Refining an antibody against a bacterial IclR-ED domain-containing protein

The target is an IclR-ED domain-containing protein from bacteria, possibly just one domain of it.

Target sequence: MKNIETLIDEGGDISIGPVAGLTCVAAATDGYNCLAMRVRRDGEKLNVLMKRLDKAIGLAWSDDVFTDEVNGPA

Starting antibody Fv: VH: QVQLQQSGAELMKPGASVKISCKSTGYTITDAYTEWIKQRPGHGLEWIGEIYPANGFTNYNEKFKGKATFTADTSSNTAYMQLSSLTFEDSAVYYCARGPTEFPRGPLDYWGQGTSVTVSS VL: DIVMTQSPSSLSASLGGRVTITCKASQDVFKFVGWYQHRPGKGPRLLIHYASNLEPGIPSRFSGGGSGRDYSFNISNLEPEDIATYYCLQYLVGGTFGGGTKLEIK

Modelled complex:
């Protein structure tokens, strides 16, 4: 959860909730750009979703790989 | 400086097809989404969809699937939208805009001047 | 589809005055809301992104806020160049514009 902690400390946001018929979506922003958007899988515990989000934030920062599971690949 | 320049006005008949161009300067279209927007006379703005020319990814508003088709020519730095099977309801001003440069979600920061399409018999 | 319900559809205000425009989303849009100014004969101009972030070069008399489903946009100290139609946009899922607000200055 290191990347989420850094994001929040630097003024970013985490949003979680239903989106467009999906029961649980987690999104990370740096207050300006969407870094990652992930969909909770069937039976997935919330802490596992948050770990997957944390990894996606890291990839956005280190490799310019941006995950959007809601709108499709970038 | 970023600029999007659209092709000129079109007068079309029902059933025809039209292709609108959007030539970008000040950035490379493979670095950003190109967004397409419709505005009918007396109506507001309506999002048609987007293309990411670097990999050809497209995302269409469901209402416009089968109506609009996006392409891009990276060598000329130009994006295109084709409208097929034109009807009177397709009469509108169409805009292109630059979407996010690296991110899948973001605002539309630079817009073209608009292209008027008039469909009349 | 996410619906953006924008209010009011038109308004009239005095120079130097203040106006408020609202957009209500049909679901939480995670603050992925932009505000646009559209003057006749020109392409739209982005004023605000991510609900409250003022774009570079936009005067501070423009402001925005909100979260969840409820978003607002304000212009203070109205000037003649503010005569335009204003739109919200949600960009969490595809894109959806509000119906627009035509601003007139009396």
């Amino acid at each position: 959860m290191k990347n989420i902690e850094t994001l929040i400390d630097e003024g970013g946001d985490i949003s979680i909730g239903p989106v467009a018929g999906l029961t649980c979506v987690a999104a990370a922003t740096d207050g300006y750009n969407c870094l990652a958007m992930r969909v909770r899988r069937d039976g997935e515990k919330l802490n596992v979703l948050m770990k997957r989000l944390d990894k996606a934030i890291g990839l956005a920062w280190s490799d310019d790989v941006f995950t959007d599971e809601v709108n499709g690949p970038a | 400086q970023v600029q999007l320049q659209q092709s000129g006005a079109e007068l079309m008949k029902p059933g025809a097809s039209v292709k609108i161009s959007c030539k970008s300067t000040g950035y490379t279209i493979t670095d950003a989404y190109t967004e397409w927007i419709k505005q009918r006379p007396g109506h507001g703005l309506e999002w048609i969809g987007e293309i990411y020319p670097a990999n050809g990814f497209t995302n269409y508003n469901e209402k416009f699937k089968g109506k609009a088709t996006f392409t891009a020519d990276t060598s000329s730095n130009t994006a295109y939208m084709q409208l097929s099977s034109l009807t009177f309801e397709d009469s509108a001003v169409y805009y292109c805009a630059r979407g996010p440069t690296e991110f899948p979600r973001g605002p539309l920061d630079y817009w073209g001047q608009g292209t008027s399409v008039t469909v009349s018999s | 589809d996410i619906v953006m319900t924008q209010s009011p559809s038109s308004l009239s205000a005095s120079l130097g005055g203040r106006v408020t425009i609202t957009c209500k989303a049909s679901q939480d849009v995670f603050k992925f809301v932009g505000w646009y100014q559209h003057r006749p004969g020109k392409g739209p101009r982005l004023l605000i992104h991510y609900a409250s972030n003022l774009e570079p070069g936009i005067p501070s008399r423009f402001s925005g806020g909100g979260s969840g489903r409820d978003y607002s946009f304000n212009i203070s100290n109205l000037e003649p160049e503010d005569i335009a139609t204003y739109y919200c946009l949600q960009y969490l899922v595809g894109g959806t514009f509000g119906g627009g607000t035509k601003l007139e200055i009396k």

Numbering runs sequentially along each chain, without an antibody numbering scheme. All structures and binding changes here are a computational model's predictions, not experimental observations.

In the starting design, the light chain covers a target strand, with F30 lying along S15 to V19 and K31 and Y50 meeting D13. Light-chain L92 rests against target V19 and M37. The heavy chain's CDR-H3 loop sits among target N33, L35, D64 and F66, while heavy-chain F57 reaches G72 and P73. Each trial modifies the baseline, the best design so far.

Trial 1. Heavy-chain F103L is paired with light-chain L92A. F103 packs against target N33, L35 and F66; L92 touches V19 and M37 and hydrogen-bonds through its backbone to N71. Predicted affinity falls sharply, and the baseline stays. The model cannot place the variant reliably. Both replacements shrink hydrophobic side chains, but their effects cannot be separated.

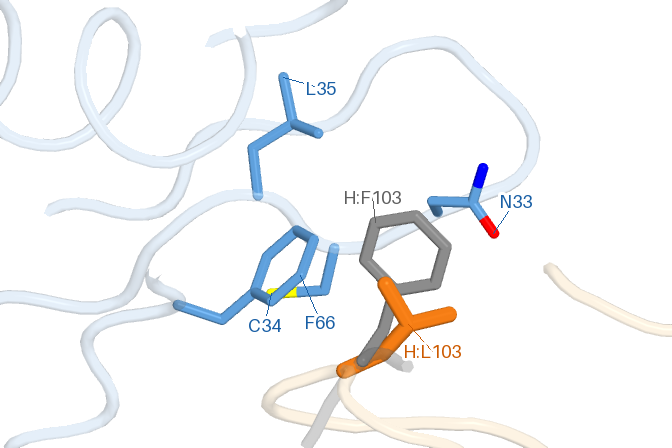
Heavy-chain F103L near target N33, C34, L35 and F66, with the old side chain gray, the new one orange and target residues blue. The close-ups each come from a single predicted structure, whose polar contacts are dashed; some don't hold up in repeat predictions, and the text doesn't count them.

Trial 2. Heavy-chain F57L replaces a CDR-H2 ring resting on target G72 and P73. Predicted affinity rises, and this becomes the baseline. Leucine keeps only the G72 contact, while hydrogen bonds appear from heavy-chain N59 to the target's N71 backbone and from light-chain Q27 to its P18 backbone. A small resettling of the interface may explain the gain, since leucine's own contacts do not.

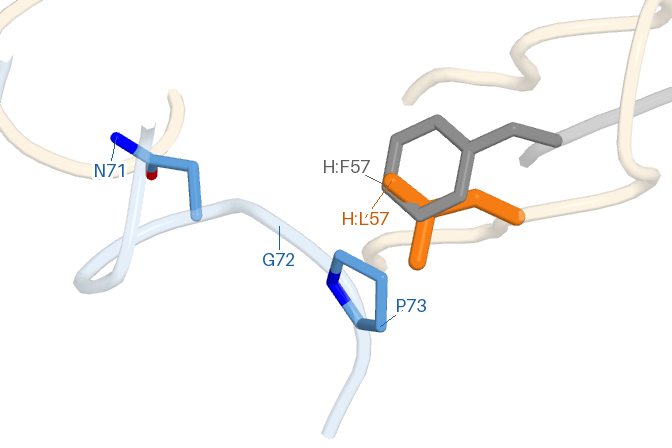
Heavy-chain F57L beside target N71, G72 and P73.

Trial 3. Heavy-chain F103Q/R105L alters CDR-H3, where F103 touches target N33, C34, L35 and F66, and R105 touches M37 and N71. Predicted affinity holds about level, so the baseline stands. Glutamine hydrogen-bonds to N33 and the C34 backbone, while leucine finds no lasting partner. Polar bonds may offset the lost packing, and neither original side chain appears indispensable.

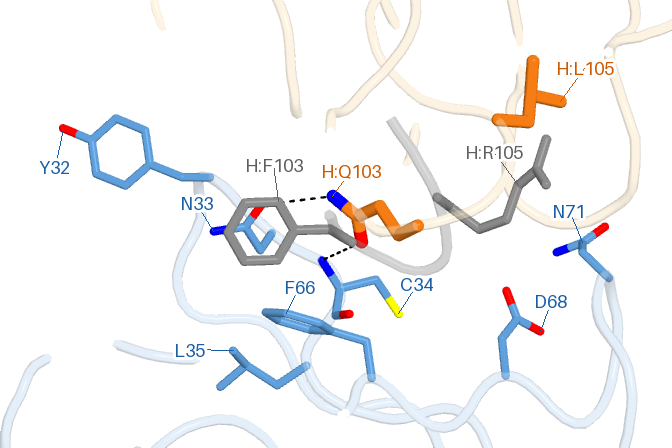
Heavy-chain F103Q/R105L among target N33, C34, L35, F66 and N71.

Trial 4. Next comes heavy-chain T101G/E102K. T101 has no stable target contact; E102 packs against target F66, with its negative charge close to D64. Predicted affinity rises, and both replacements are carried forward. Lysine keeps F66 and forms a salt bridge with D64, glycine grazes N33, and heavy-chain R105 gains a backbone hydrogen bond with target C34. Relief of charge repulsion is a plausible reason, though glycine may also help the loop settle.

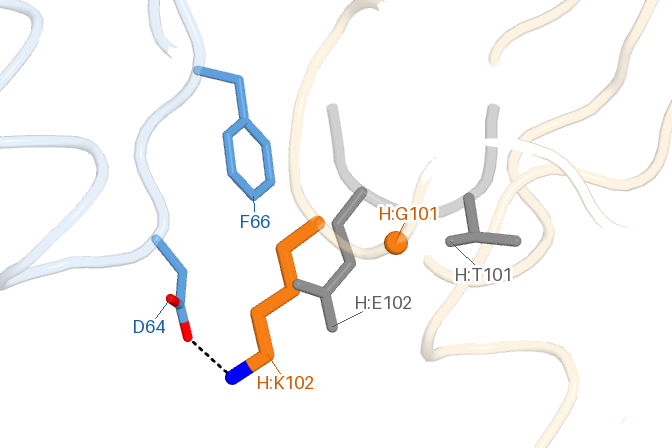
Heavy-chain T101G/E102K near target D64 and F66.

Trial 5. Light-chain L92A/V93K changes neighbors in CDR-L3. L92 lies against target V19 and M37, and V93 against A20 and V70. A steep fall in predicted affinity leaves the baseline in place. No dependable binding arrangement emerges. Trimming the leucine and putting a charge beside it probably both suit this nonpolar patch poorly.

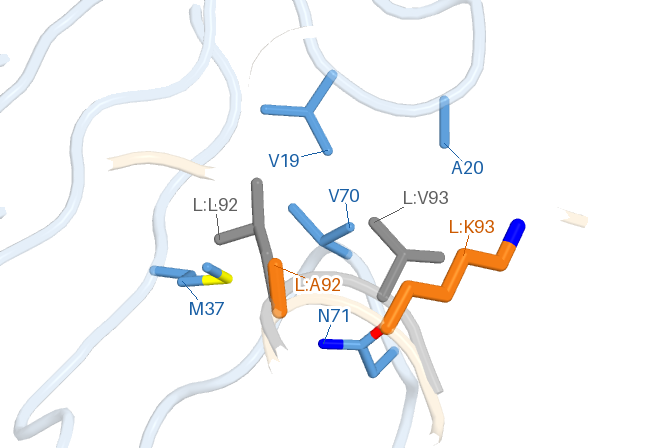
Light-chain L92A/V93K near target V19, A20, M37, V70 and N71.

Trial 6. Heavy-chain K102W joins light-chain Y50W. K102 pairs with target D64 and touches F66; Y50 hydrogen-bonds to D13 and packs against D13, T29 and G31. Predicted affinity falls, and neither is kept. W102 only brushes F66, while W50 retains the packing without the hydrogen bond. The bulkier rings seem to give up polar interactions for little return, though either could be responsible.

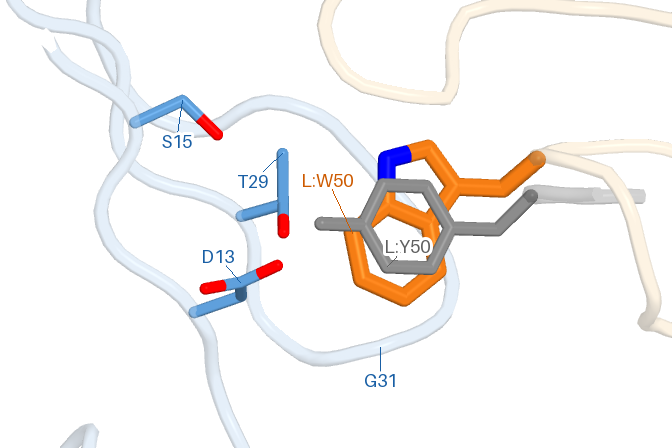
Light-chain Y50W beside target D13, S15, T29 and G31.

Trial 7. Heavy-chain G106A adds a methyl group to a residue that grazes target Y32. Predicted affinity is essentially unchanged, as is the baseline. Alanine makes no lasting contact, and heavy-chain P107 and D109 lose theirs with Y32. Those contacts may therefore contribute little.

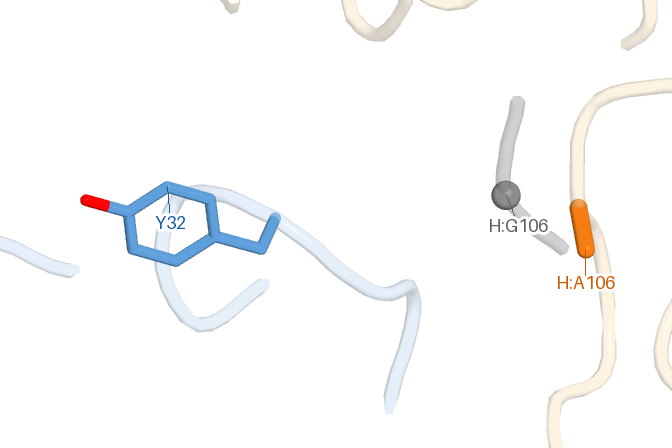
Heavy-chain G106A near target Y32.

Trial 8. Heavy-chain P100Y accompanies light-chain F30H. P100 only brushes target N33, whereas F30 covers S15, I16, G17, V19 and A27. Predicted affinity falls a long way, and the pair is dropped. Tyrosine packs against Y32 and N33; histidine hydrogen-bonds to S15 and the P18 backbone but loses A27. A polar ring may be a poor substitute on this surface, or losing proline may unsettle CDR-H3.

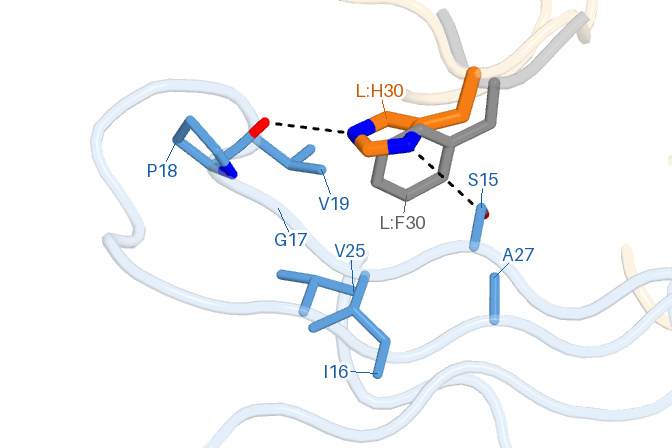
Light-chain F30H along target S15 to V19, with V25 and A27.

Trial 9. Light-chain F32R/L92R replaces residues that pack against target A27, T29 and C34, and against V19 and M37, respectively. The baseline is retained after a large fall in predicted affinity. The model finds no convincing placement. Long, charged side chains are probably hard to bury against these largely nonpolar residues.

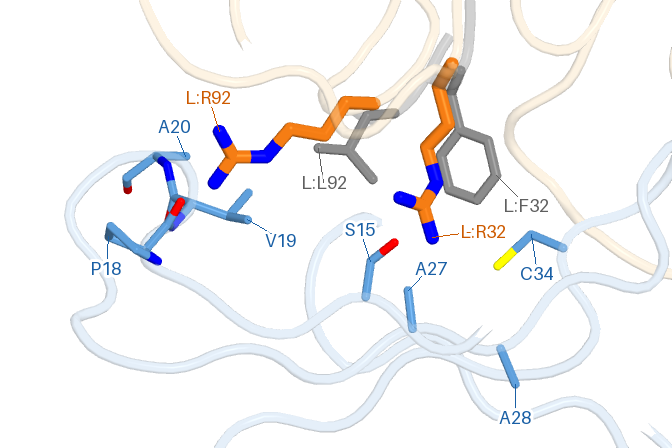
Light-chain F32R/L92R, laid onto the baseline's pose, near target V19, A20, A27 and C34.

Trial 10. Heavy-chain K102M removes the charge from the residue that pairs with target D64 and touches F66. Predicted affinity hardly moves, and lysine stays. Methionine packs against both residues without a salt bridge. This suggests that, if position 102 drove the gain in trial 4, removing the negative charge mattered more than adding a positive one.

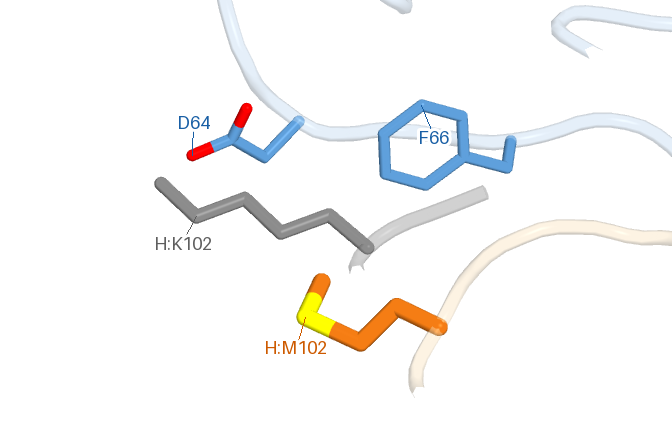
Heavy-chain K102M beside target D64 and F66.

Trial 11. Heavy-chain G101K is combined with light-chain F30L. G101 grazes target N33, and F30 spans S15, I16, G17, V19 and A27. Predicted affinity falls steeply, so the baseline remains. Lysine finds no stable partner, and leucine reaches only S15 and V19. Hydrophobicity alone may not replace a broad, flat ring, although the loss of glycine could also contribute.

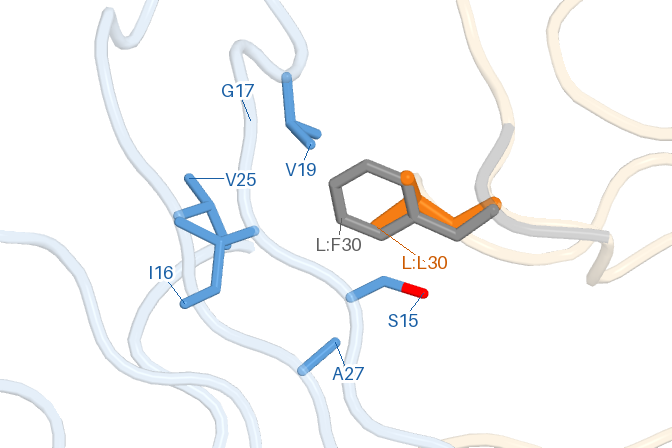
Light-chain F30L near target S15, I16, G17, V19 and A27.

Trial 12. Heavy-chain L57F restores the starting residue, alongside light-chain N53R. L57 now has no lasting target contact, and N53 hydrogen-bonds to the backbone of target G31. Predicted affinity rises, giving a new baseline with both replacements. Phenylalanine regains G72 and P73, while arginine packs against G31 and hydrogen-bonds to the G11 backbone. Light-chain E55 also meets target Y32. Arginine's reach may help, but it is not tested alone, and trial 2 cautions against assuming that phenylalanine is always preferable at 57.

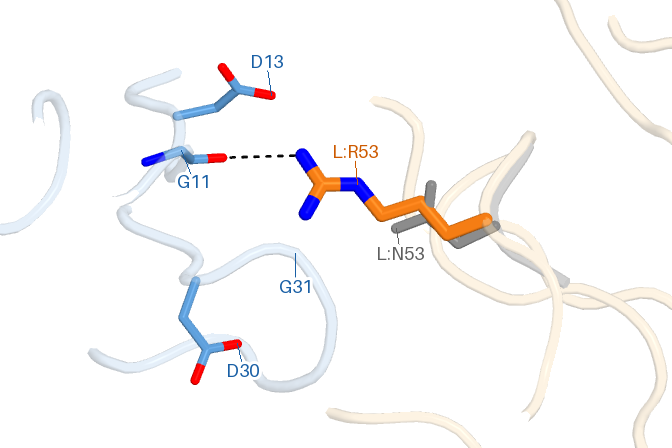
Light-chain N53R near target G11, D13, D30 and G31.

Trial 13. In light-chain Q27I/V93E, the original glutamine touches target V19 and hydrogen-bonds to the A20 backbone, and the valine touches A20 and V70. Predicted affinity falls heavily, and neither is adopted. The complex cannot be modelled with confidence. Isoleucine cannot make a side-chain hydrogen bond, and glutamate brings charge to a nonpolar spot; either might explain the loss.

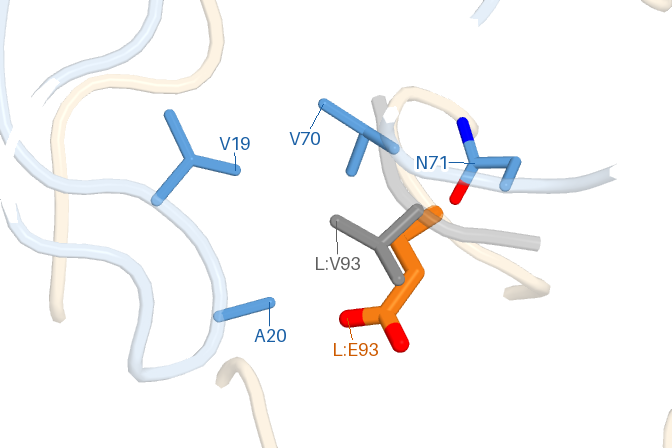
Light-chain V93E near target V19, A20, V70 and N71.

Trial 14. Light-chain G95A changes a CDR-L3 residue with no stable target contact. Predicted affinity stays about the same, and glycine is kept. Alanine also makes no lasting contact, so the methyl group seems to be tolerated without adding anything.

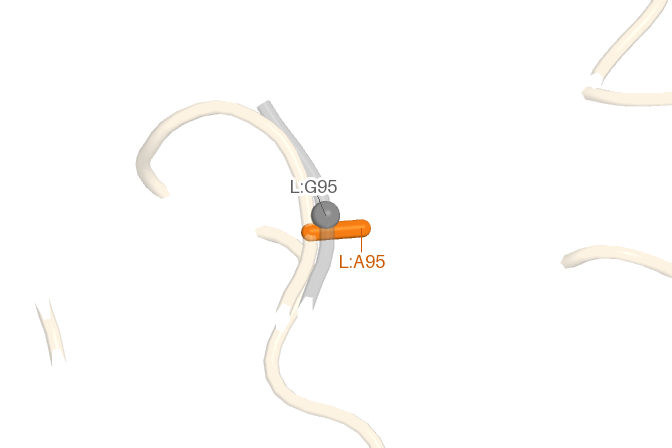
Light-chain G95A, with no target residue close enough to draw.

Trial 15. Heavy-chain A54K/D109A replaces an alanine with no steady partner and an aspartate that hydrogen-bonds to target Y32. Predicted affinity rises, and both enter the baseline. Lysine hydrogen-bonds to the backbone of target D64, alanine only brushes Y32, and heavy-chain P100 now packs against that tyrosine. Both replacements make the antibody more positive, which may suit this acidic target, but their shares are unknown.

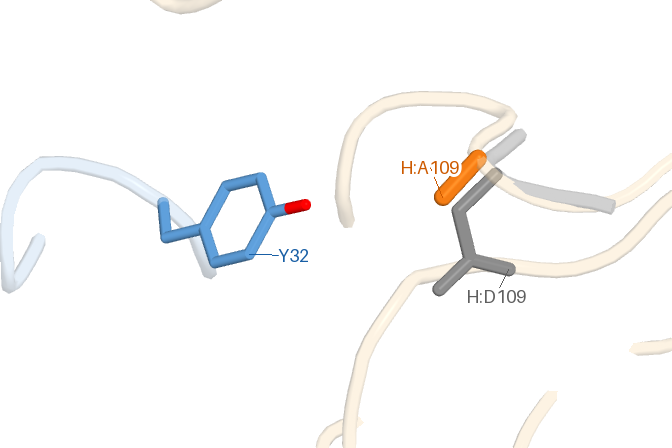
Heavy-chain D109A beside target Y32.

Trial 16. Light-chain F30S/F32T replaces the rings covering target S15, I16, G17, V19 and A27, and T29 and C34, respectively. The fall in predicted affinity is large, and the baseline holds. Serine only hydrogen-bonds to S15, threonine has no lasting contact, and light-chain K31 loses its salt bridge with target D13. Small polar side chains apparently leave too much of this face uncovered.

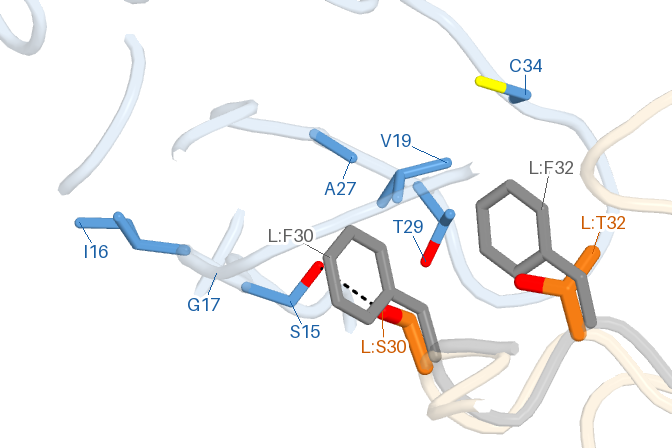
Light-chain F30S/F32T near target S15, G17, V19, A27, T29 and C34.

Trial 17. Light-chain F30Y/Y50T changes the ring spanning target S15 to V19 and A27, and the tyrosine that bonds to D13 and touches T29 and G31. Predicted affinity falls, and both are set aside. Y30 hydrogen-bonds to the P18 backbone but loses I16 and A27, while T50 bonds only to the G31 backbone. Light-chain K31 again loses its salt bridge. A displaced ring and a weakened hold on D13 are both plausible causes.

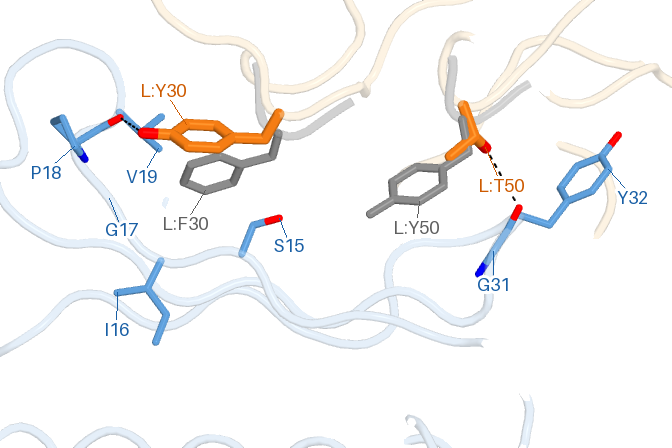
Light-chain F30Y/Y50T near target S15, G17, P18, V19 and G31.

The best design is the baseline from trial 15, carrying heavy-chain A54K/T101G/E102K/D109A and light-chain N53R, with heavy-chain position 57 back at phenylalanine. Its predicted affinity is far above the start's, and its interface is modelled with confidence.

Final sequence: VH: QVQLQQSGAELMKPGASVKISCKSTGYTITDAYTEWIKQRPGHGLEWIGEIYPKNGFTNYNEKFKGKATFTADTSSNTAYMQLSSLTFEDSAVYYCARGPGKFPRGPLAYWGQGTSVTVSS VL: DIVMTQSPSSLSASLGGRVTITCKASQDVFKFVGWYQHRPGKGPRLLIHYASRLEPGIPSRFSGGGSGRDYSFNISNLEPEDIATYYCLQYLVGGTFGGGTKLEIK

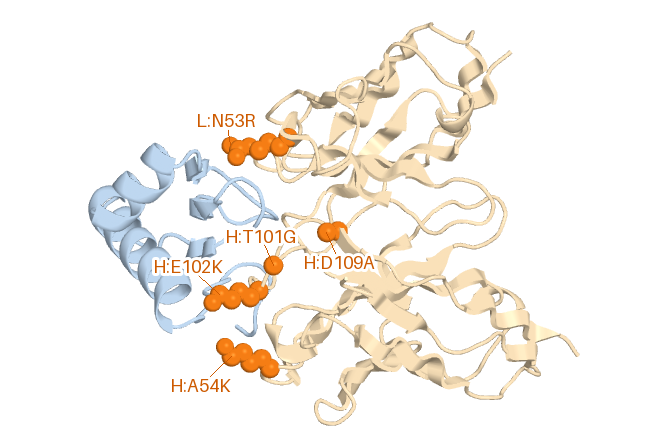
The final complex, with the target pale blue, the antibody pale orange and side chains that differ from the start shown as orange spheres.

The predictions favor preserving a hydrophobic light-chain core: F30 along the target strand from S15, F32 over T29 and C34, L92 against V19 and M37, and V93 by A20. They also favor keeping light-chain Y50, which joins K31 in holding target D13. Every trial that replaces a core residue or Y50 lowers predicted affinity, although each involves a second replacement. Shrinking the core or adding polarity or charge to it is best avoided.

The surrounding positions appear more adaptable. Near target D64, the predictions favor lysine or methionine at heavy-chain 102, with glycine at 101, over the original acidic arrangement. Long, positive side chains reaching the target backbone, at heavy-chain 54 and light-chain 53, also appear in improved designs, as does alanine in place of heavy-chain D109. Overall, this target is predicted to prefer close nonpolar packing at the center and less negative charge around it.